Nanobody variants against a DUF3168 domain-containing protein from Heliobacteriaceae

Target sequence: MSITELIAVLKQTAPFTYFANTFPPLAGDCAAVQLTGGGEASLKANISRPALQILIRASDPAVAEKKATDLHQALHGKRNFDVGTTHVIFCAAAQSGPLFLGLDENNRSVYSLNFTLITEEA

Starting nanobody, numbered sequentially along the chain: QVQLVESGGGLVQPGGSLRLSCAASGFYIYNYLMNWYRQVPGQGLEWVTSITQMDVPLYADSVKGRFTVSRDNPKSTVSLQMNSLKPEDTGVYYCMARNLFGLSEKHWGQGTQVTVSS

Modelled complex:
Amino acid sequence: MSITELIAVLKQTAPFTYFANTFPPLAGDCAAVQLTGGGEASLKANISRPALQILIRASDPAVAEKKATDLHQALHGKRNFDVGTTHVIFCAAAQSGPLFLGLDENNRSVYSLNFTLITEEA
Amino acid sequence: QVQLVESGGGLVQPGGSLRLSCAASGFYIYNYLMNWYRQVPGQGLEWVTSITQMDVPLYADSVKGRFTVSRDNPKSTVSLQMNSLKPEDTGVYYCMARNLFGLSEKHWGQGTQVTVSS
Repeated sequence: MSITELIAVLKQTAPFTYFANTFPPLAGDCAAVQLTGGGEASLKANISRPALQILIRASDPAVAEKKATDLHQALHGKRNFDVGTTHVIFCAAAQSGPLFLGLDENNRSVYSLNFTLITEEA
Repeated sequence: QVQLVESGGGLVQPGGSLRLSCAASGFYIYNYLMNWYRQVPGQGLEWVTSITQMDVPLYADSVKGRFTVSRDNPKSTVSLQMNSLKPEDTGVYYCMARNLFGLSEKHWGQGTQVTVSS
């Protein structure tokens, strides 16, 4: 699955502004999405265990916390959904809730959501 | 053989600058939250700064505008540029790598001494 296909699913799951891999220099309230480990699967198997990280950044602390909490609740334990041609068997959060990382240089709150996926390619 | 090694500490006058480096071996830092902490005399361990795997720097209020953290994933290094140093910045600075996808796995360095005095 590609990060672009995953962002499409995230937008449907929780409306917000999502960017791949990094925050743009001048973006407002938004999320950055990173997908890693998707290529670590054995050549002999169509099952993969990619790691998904979502950073949520907002200037209003309540907005940051609510968006992080809503997205965590929507994704943790989600089963049997598709991202492009990839079937996601299971999505599990690494923490019991969003992880507050602190404030950036502009005092925007940053939360981390971290998931392990189990995926199967069609 | 996971290891973090800090370097660049030393003695500097108030208002001076130092650049700390943290080199990782035995693992790749690209999936890690990278952190700097300091042990200040007479106080506990204090968080100074973090940088996420997406290059988002985070700072304690006491160092904002004076310190700049950066990472170089291909070289497995993290750097901390410390400008406008004050006597209260004196301490042992530790690098810490935290894997957010595992069971609270943390790797600590052995520390480097920073002393700010006239």

All structures and binding outcomes described here are computed predictions, and none comes from an experiment.

1. Leu33Phe, in CDR1, is predicted to be damaging relative to the starting design. The binder's Leu33 only grazes target Leu101, and with phenylalanine the complex can no longer be modelled reliably. The rigid ring may need more room than this site offers. The starting design remains the running best.

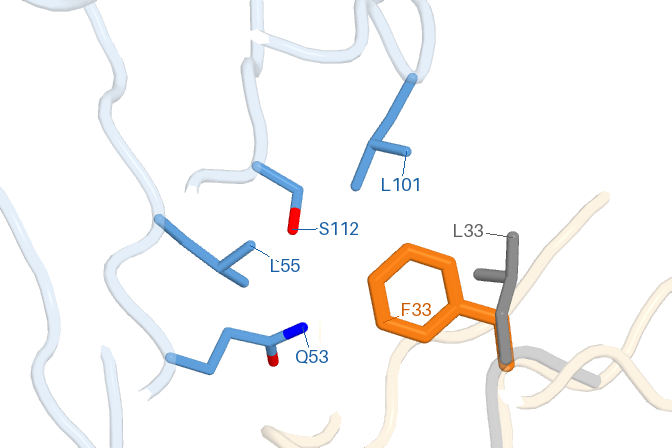
Leu33Phe near target Gln53, Leu55, Leu101 and Ser112, with the old side chain in gray, the new one in orange and target residues in blue. Throughout, dashed lines are the polar contacts of just the one model drawn; the text counts only contacts that most of the models share.

2. Gly102Asp, in CDR3, is predicted to be advantageous and becomes the running best. Neither residue holds a lasting contact with the target, but others shift: binder Met54 gains packing against target Ile54, binder Phe101 against target Phe115, and binder Leu103 against target Gln95. Binder Leu100 loses its packing on target Leu99 and Asn114. Replacing a flexible glycine may settle the loop in a better arrangement.

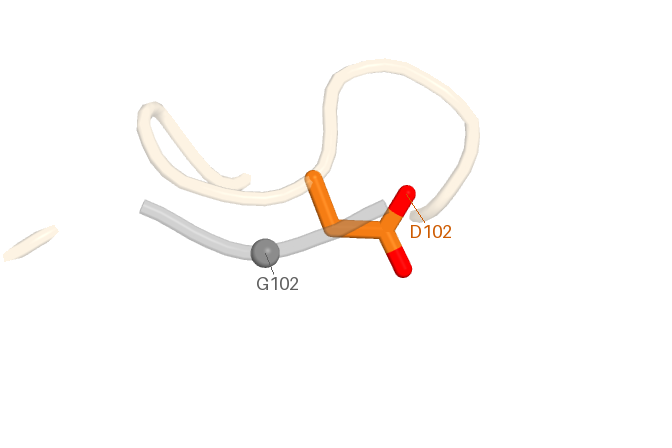
Gly102Asp, with no target residue close enough to be drawn.

3. For Val56Lys, in CDR2, the predicted effect is severely damaging. Valine lies against target Phe23 and Leu55, a hydrophobic patch formed by a loop and a strand, whereas the lysine variant has no dependable binding mode. A long, charged side chain is probably a poor cover for this patch. Val56 stays.

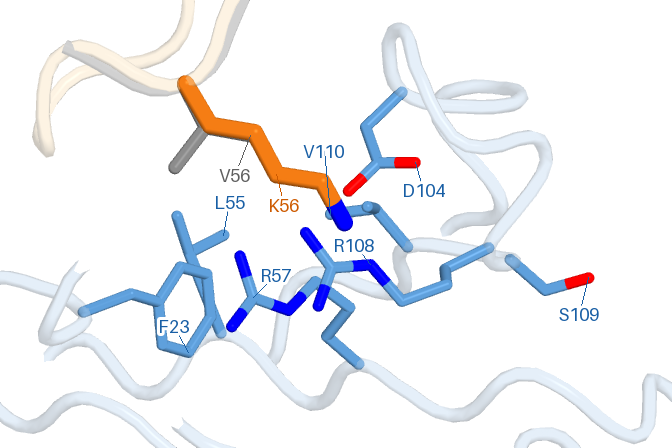
Val56Lys overlaid on the earlier design's pose, near target Phe23, Leu55, Arg57 and Val110.

4. Met54Gln, also in CDR2, is predicted to be highly damaging. The binder's methionine is broadly engaged, touching target Asn21 and the strand residues Ala32, Val33, Gln34, Gln53, Ile54 and Leu55. With glutamine, no credible complex emerges. The two side chains are similar in length, which suggests that the difficulty lies in burying a polar amide. Met54 is kept.

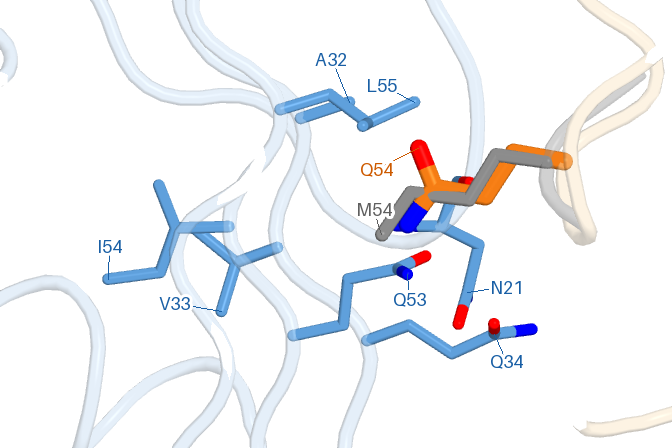
Met54Gln among target Asn21, Ala32, Val33, Gln34, Gln53, Ile54 and Leu55.

5. Leu58Tyr + Leu100Trp + Leu103Ile is predicted to be severely damaging and is set aside. In the running best, Leu58 of CDR2 rests on target Leu101, Gly102, Leu103, Asp104 and Val110. In CDR3, the backbone of Leu100 hydrogen-bonds to target Gln95, and the binder's Leu103 lies against target Gln95 and Leu99. The variant cannot be placed with confidence. Two larger aromatic side chains could crowd the interface, but no single edit can be blamed.

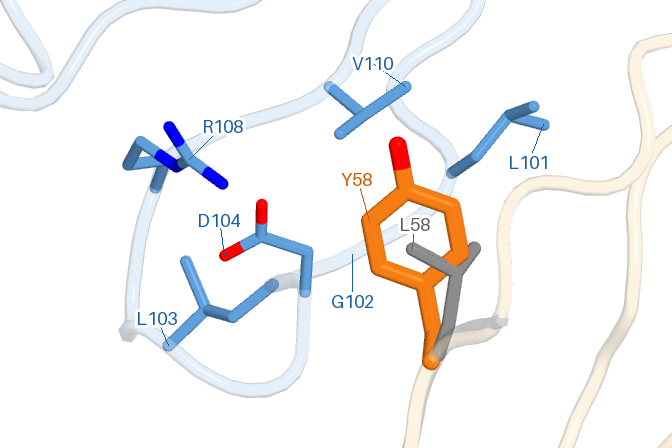
Leu58Tyr overlaid on the earlier design's pose, beside target Leu101 to Asp104 and Val110.

6. Gln53Asn, in CDR2, is predicted to be tolerated, with essentially no change. The binder's glutamine hydrogen-bonds to target Gln34 and packs against target Gln53, while the shorter asparagine hydrogen-bonds to both. Elsewhere, binder Tyr59 gains a backbone-to-backbone hydrogen bond with target Leu103, and binder Met54 loses touch with target Ile54. Either amide appears to suit this polar spot, and the running best keeps glutamine.

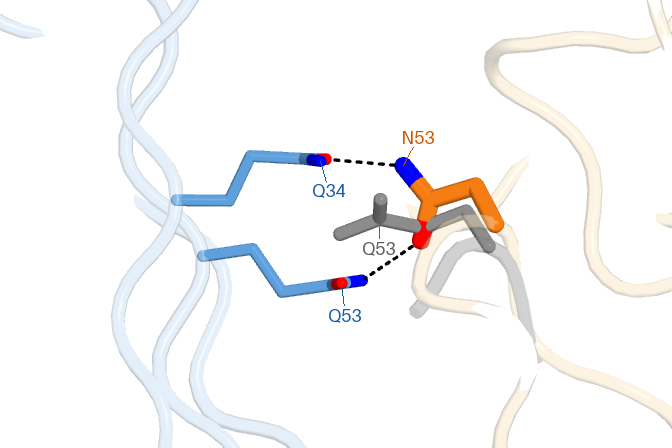
Gln53Asn beside target Gln34 and Gln53.

7. Thr52Tyr, in CDR2, is strongly damaging in the prediction. The small threonine fits against target Leu55, and tyrosine leaves the nanobody without a well-defined position on the target. A likely reason is that the ring cannot fit between the two proteins and holds the neighbouring CDR2 residues away from the target's strands. Thr52 is retained.

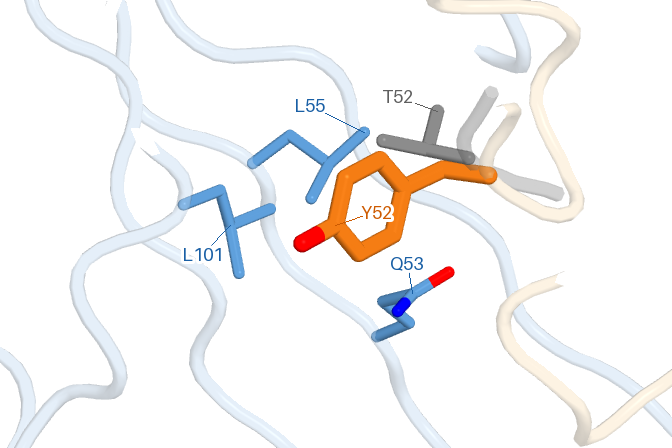
Thr52Tyr near target Gln53, Leu55 and Leu101.

8. Met54Lys + Phe101Arg + Leu103Ile is predicted to be severely damaging. It replaces the extensively packed Met54 of CDR2 and two CDR3 residues: Phe101, which lies on target Ala51, Gln53, Asn114 and Phe115, and Leu103, which meets target Gln95 and Leu99. No reliable complex is obtained. Putting positive charges at two hydrophobic anchors is a plausible cause, although the edits are not separated here. None is carried forward.

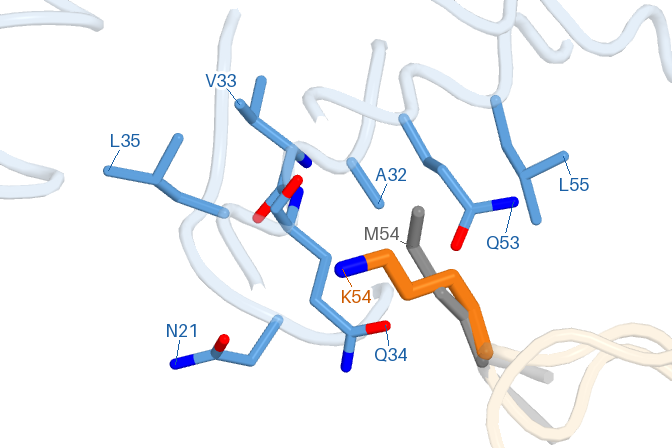
Met54Lys overlaid on the earlier design's pose, near target Asn21, Ala32, Val33, Gln34, Gln53 and Leu55.

9. The prediction for Leu58Glu, in CDR2, is highly damaging. Leucine covers the target strand from Leu101 to Asp104 together with Val110, and with glutamate the binding mode becomes uncertain. A carboxylate would probably lose water against this largely nonpolar surface and might also be repelled by target Asp104. Leu58 stays.

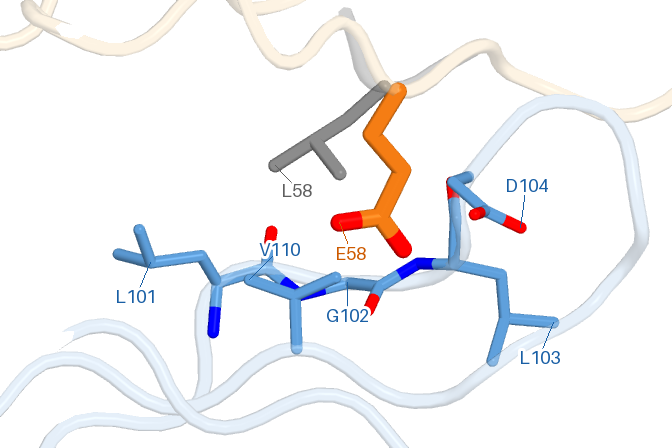
Leu58Glu overlaid on the earlier design's pose, beside target Leu101, Gly102, Leu103, Asp104 and Val110.

10. Val56Ile, in CDR2, is predicted to be advantageous. Isoleucine keeps both of valine's partners, target Phe23 and Leu55. Two hydrogen bonds appear nearby, one joining the backbones of binder Tyr59 and target Leu103, the other joining framework Lys64 to the backbone of target Asp104. The extra carbon may fill the hydrophobic patch more fully without the charge that lysine brings. The running best now carries Val56Ile + Gly102Asp.

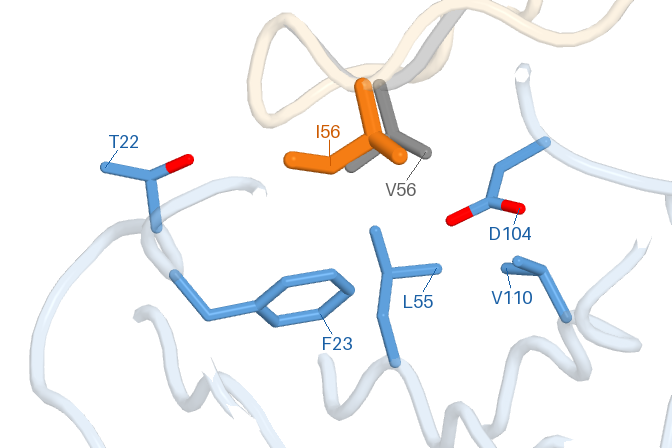
Val56Ile near target Thr22, Phe23, Leu55, Asp104 and Val110.

11. Leu103Thr, in CDR3, is predicted to be tolerated, performing about as well as the running best. The binder's leucine reaches target Gln95 and Leu99, whereas threonine reaches only Gln95. A hydrogen bond from binder Gln53 to target Ser112 also disappears. These contacts therefore seem dispensable in this variant, but nothing is gained overall and leucine is kept.

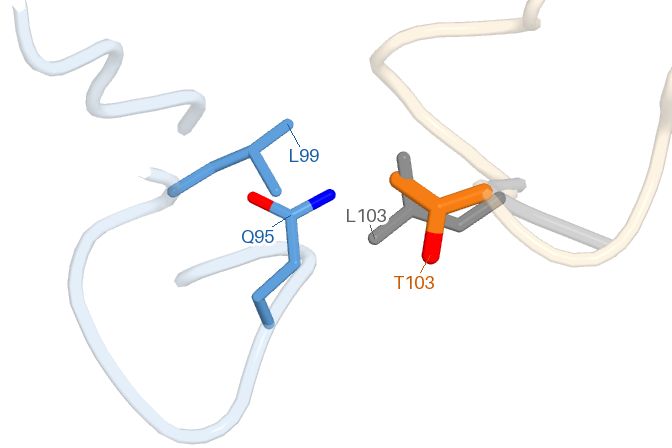
Leu103Thr beside target Gln95 and Leu99.

12. Met54Lys, now made alone, is predicted to be severely damaging. In the running best this CDR2 methionine retains its broad packing, and its backbone hydrogen-bonds to target Thr22. Lysine gives no trustworthy placement, so this edit is enough to disrupt the modelled interface without the other two in variant 8. Together with the glutamine result, this points to a site that needs a nonpolar side chain. Met54 remains.

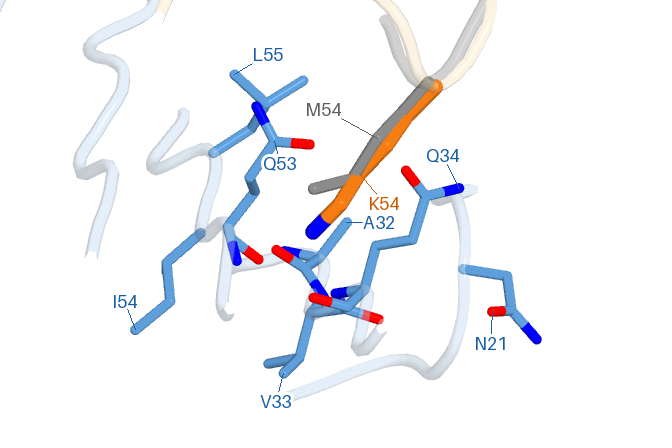
Met54Lys overlaid on the earlier design's pose, among target Asn21, Ala32, Val33, Gln34, Gln53, Ile54 and Leu55.

13. Tyr30Glu, in CDR1, is predicted to be tolerated and leaves the design about level with the running best. Neither tyrosine nor glutamate makes a persistent contact with the target, which probably explains why so large a change in chemistry matters so little. The edit is not adopted from this variant.

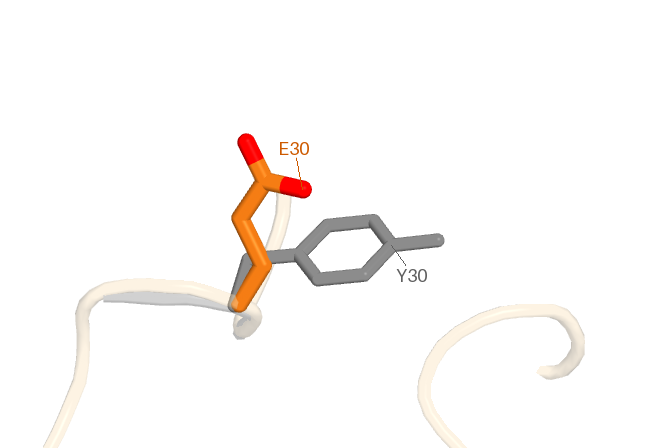
Tyr30Glu, with no target residue near enough to be shown.

14. Leu103Val, in CDR3, is predicted to be damaging. Like threonine, valine keeps the contact with target Gln95 but not Leu99, and binder Gln53 again loses its hydrogen bond to target Ser112. In addition, binder Thr52 no longer packs on target Leu101. That extra loss may matter, or threonine's hydroxyl may be more comfortable beside Gln95, but the contacts do not settle why two such similar shapes differ. Leucine stays.

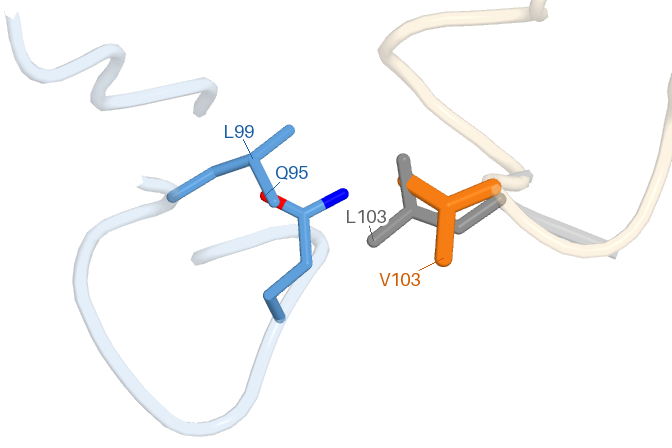
Leu103Val beside target Gln95 and Leu99.

15. Pro57Ser + Leu58Tyr + Leu100Phe is strongly damaging by prediction and is not taken up. In CDR2, Pro57 only brushes target Leu103, Asp104 and Glu105, while Leu58 sits firmly on the target strand. In CDR3, the backbone of Leu100 hydrogen-bonds to target Gln95 and Asn114. The variant yields no convincing complex. As in variant 5, aromatic rings replace both leucines, so crowding is a reasonable suspicion, though removing proline could also loosen CDR2.

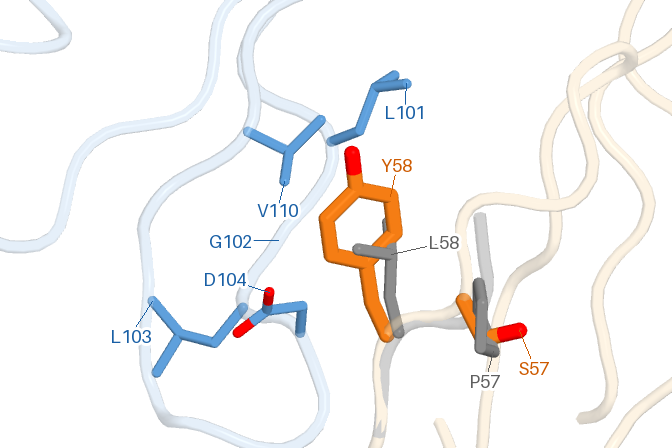
Leu58Tyr and Pro57Ser overlaid on the earlier design's pose, near target Leu101 to Asp104 and Val110.

16. Leu100Gln, in CDR3, is predicted to be severely damaging, and the running best is unchanged. The hydrogen bonds from Leu100 to target Gln95 and Asn114 use its backbone, which glutamine shares, yet the variant has no reliable binding mode. These contacts alone do not explain the result. The leucine side chain may support the loop's shape or shield nonpolar surface, as its packing on target Leu99 in the starting design suggests.

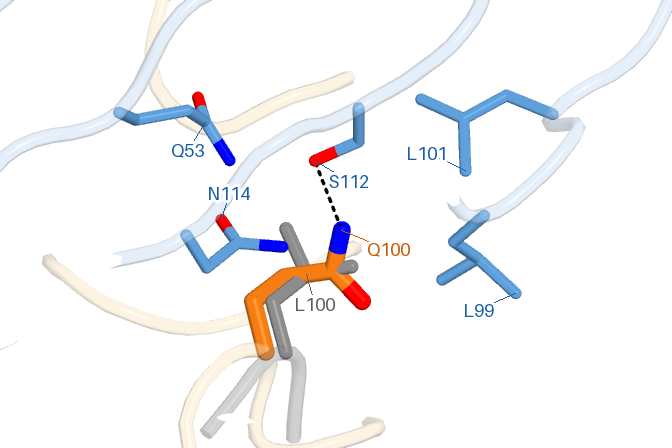
Leu100Gln near target Gln53, Leu99, Leu101, Ser112 and Asn114.

17. Tyr30Glu + Tyr59Phe + Arg98Val is predicted to be advantageous, and all three edits enter the running best. Position 30 in CDR1 and position 98 in CDR3 have no steady contact with the target before or after. In CDR2, Phe59 preserves tyrosine's packing on target Glu105 and its backbone hydrogen bond with target Leu103. Binder Lys64 loses its bond to the backbone of target Asp104. The contacts offer no clear reason for the gain. Since Tyr30Glu alone is neutral, the benefit probably involves one or both of the other edits, or the combination.

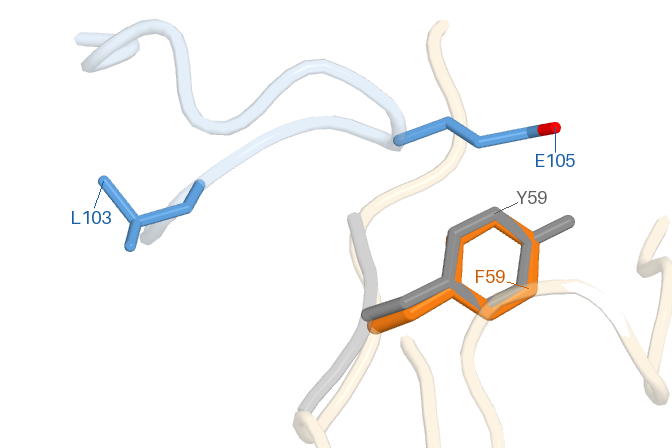
Tyr59Phe beside target Leu103 and Glu105.

18. Ile56Trp + Leu58Asp + Phe59Ile, all in CDR2, is predicted to be severely damaging and is not kept. Beforehand, Ile56 covers target Phe23 and Leu55, Leu58 covers Leu101 to Asp104 and Val110, and Phe59 engages Leu103 and Glu105. Afterwards, the nanobody cannot be positioned with any certainty. Aspartate at 58 recalls the damaging glutamate, and tryptophan may overfill the site at 56, but their separate effects are unknown.

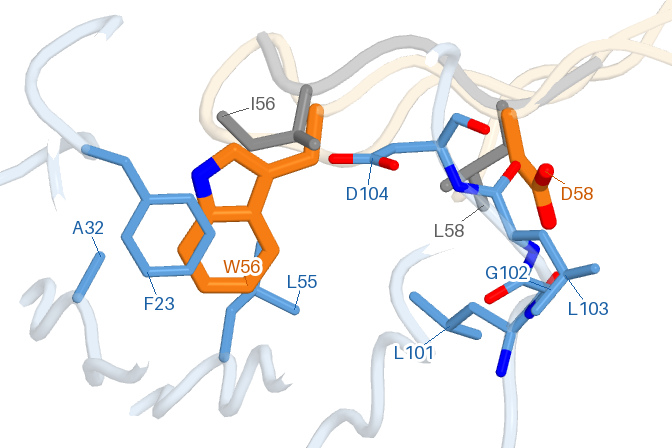
Ile56Trp and Leu58Asp overlaid on the earlier design's pose, near target Phe23, Leu55 and Leu101 to Asp104.

The best design overall is variant 17, which differs from the start by Tyr30Glu + Val56Ile + Tyr59Phe + Arg98Val + Gly102Asp. It is predicted to bind far better than the starting nanobody, and its interface is modelled with confidence.

Final sequence: QVQLVESGGGLVQPGGSLRLSCAASGFYIENYLMNWYRQVPGQGLEWVTSITQMDIPLFADSVKGRFTVSRDNPKSTVSLQMNSLKPEDTGVYYCMAVNLFDLSEKHWGQGTQVTVSS

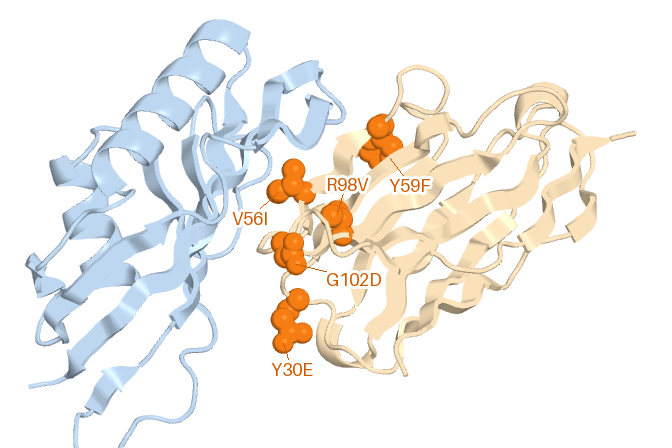
The whole final complex, with the target in pale blue, the binder in pale orange and the side chains that differ from the start as orange spheres.

The predictions favor a binder that lays closely fitted hydrophobic side chains across the target's strands, chiefly from CDR2. They favor methionine at binder position 54, against target Ala32 to Gln34 and Gln53 to Leu55; isoleucine at 56, against Phe23 and Leu55; and leucine at 58, against Leu101 to Asp104 and Val110. Small Thr52 and aliphatic Leu33 are preferred to the aromatic replacements tried. Polar contacts accompany this core: either amide serves at binder position 53, the backbone of Phe59 pairs with target Leu103, and Lys64 hydrogen-bonds to target Asn107.

In CDR3, the predictions favor leucine at 100, aspartate over glycine at 102, and leucine or threonine over valine at 103. The best design also keeps Phe101 against target Ala51, Gln53, Asn114 and Phe115, although that residue is never edited alone. The models argue against the polar or charged replacements tried at binder positions 54, 56, 58 and 100, against rings at 33 and 52, and, less conclusively, against aromatic bulk at 56, 58 and 100. The predicted gains come from variants that preserve the hydrophobic anchors, changing contact residues only conservatively or editing positions that do not steadily touch the target.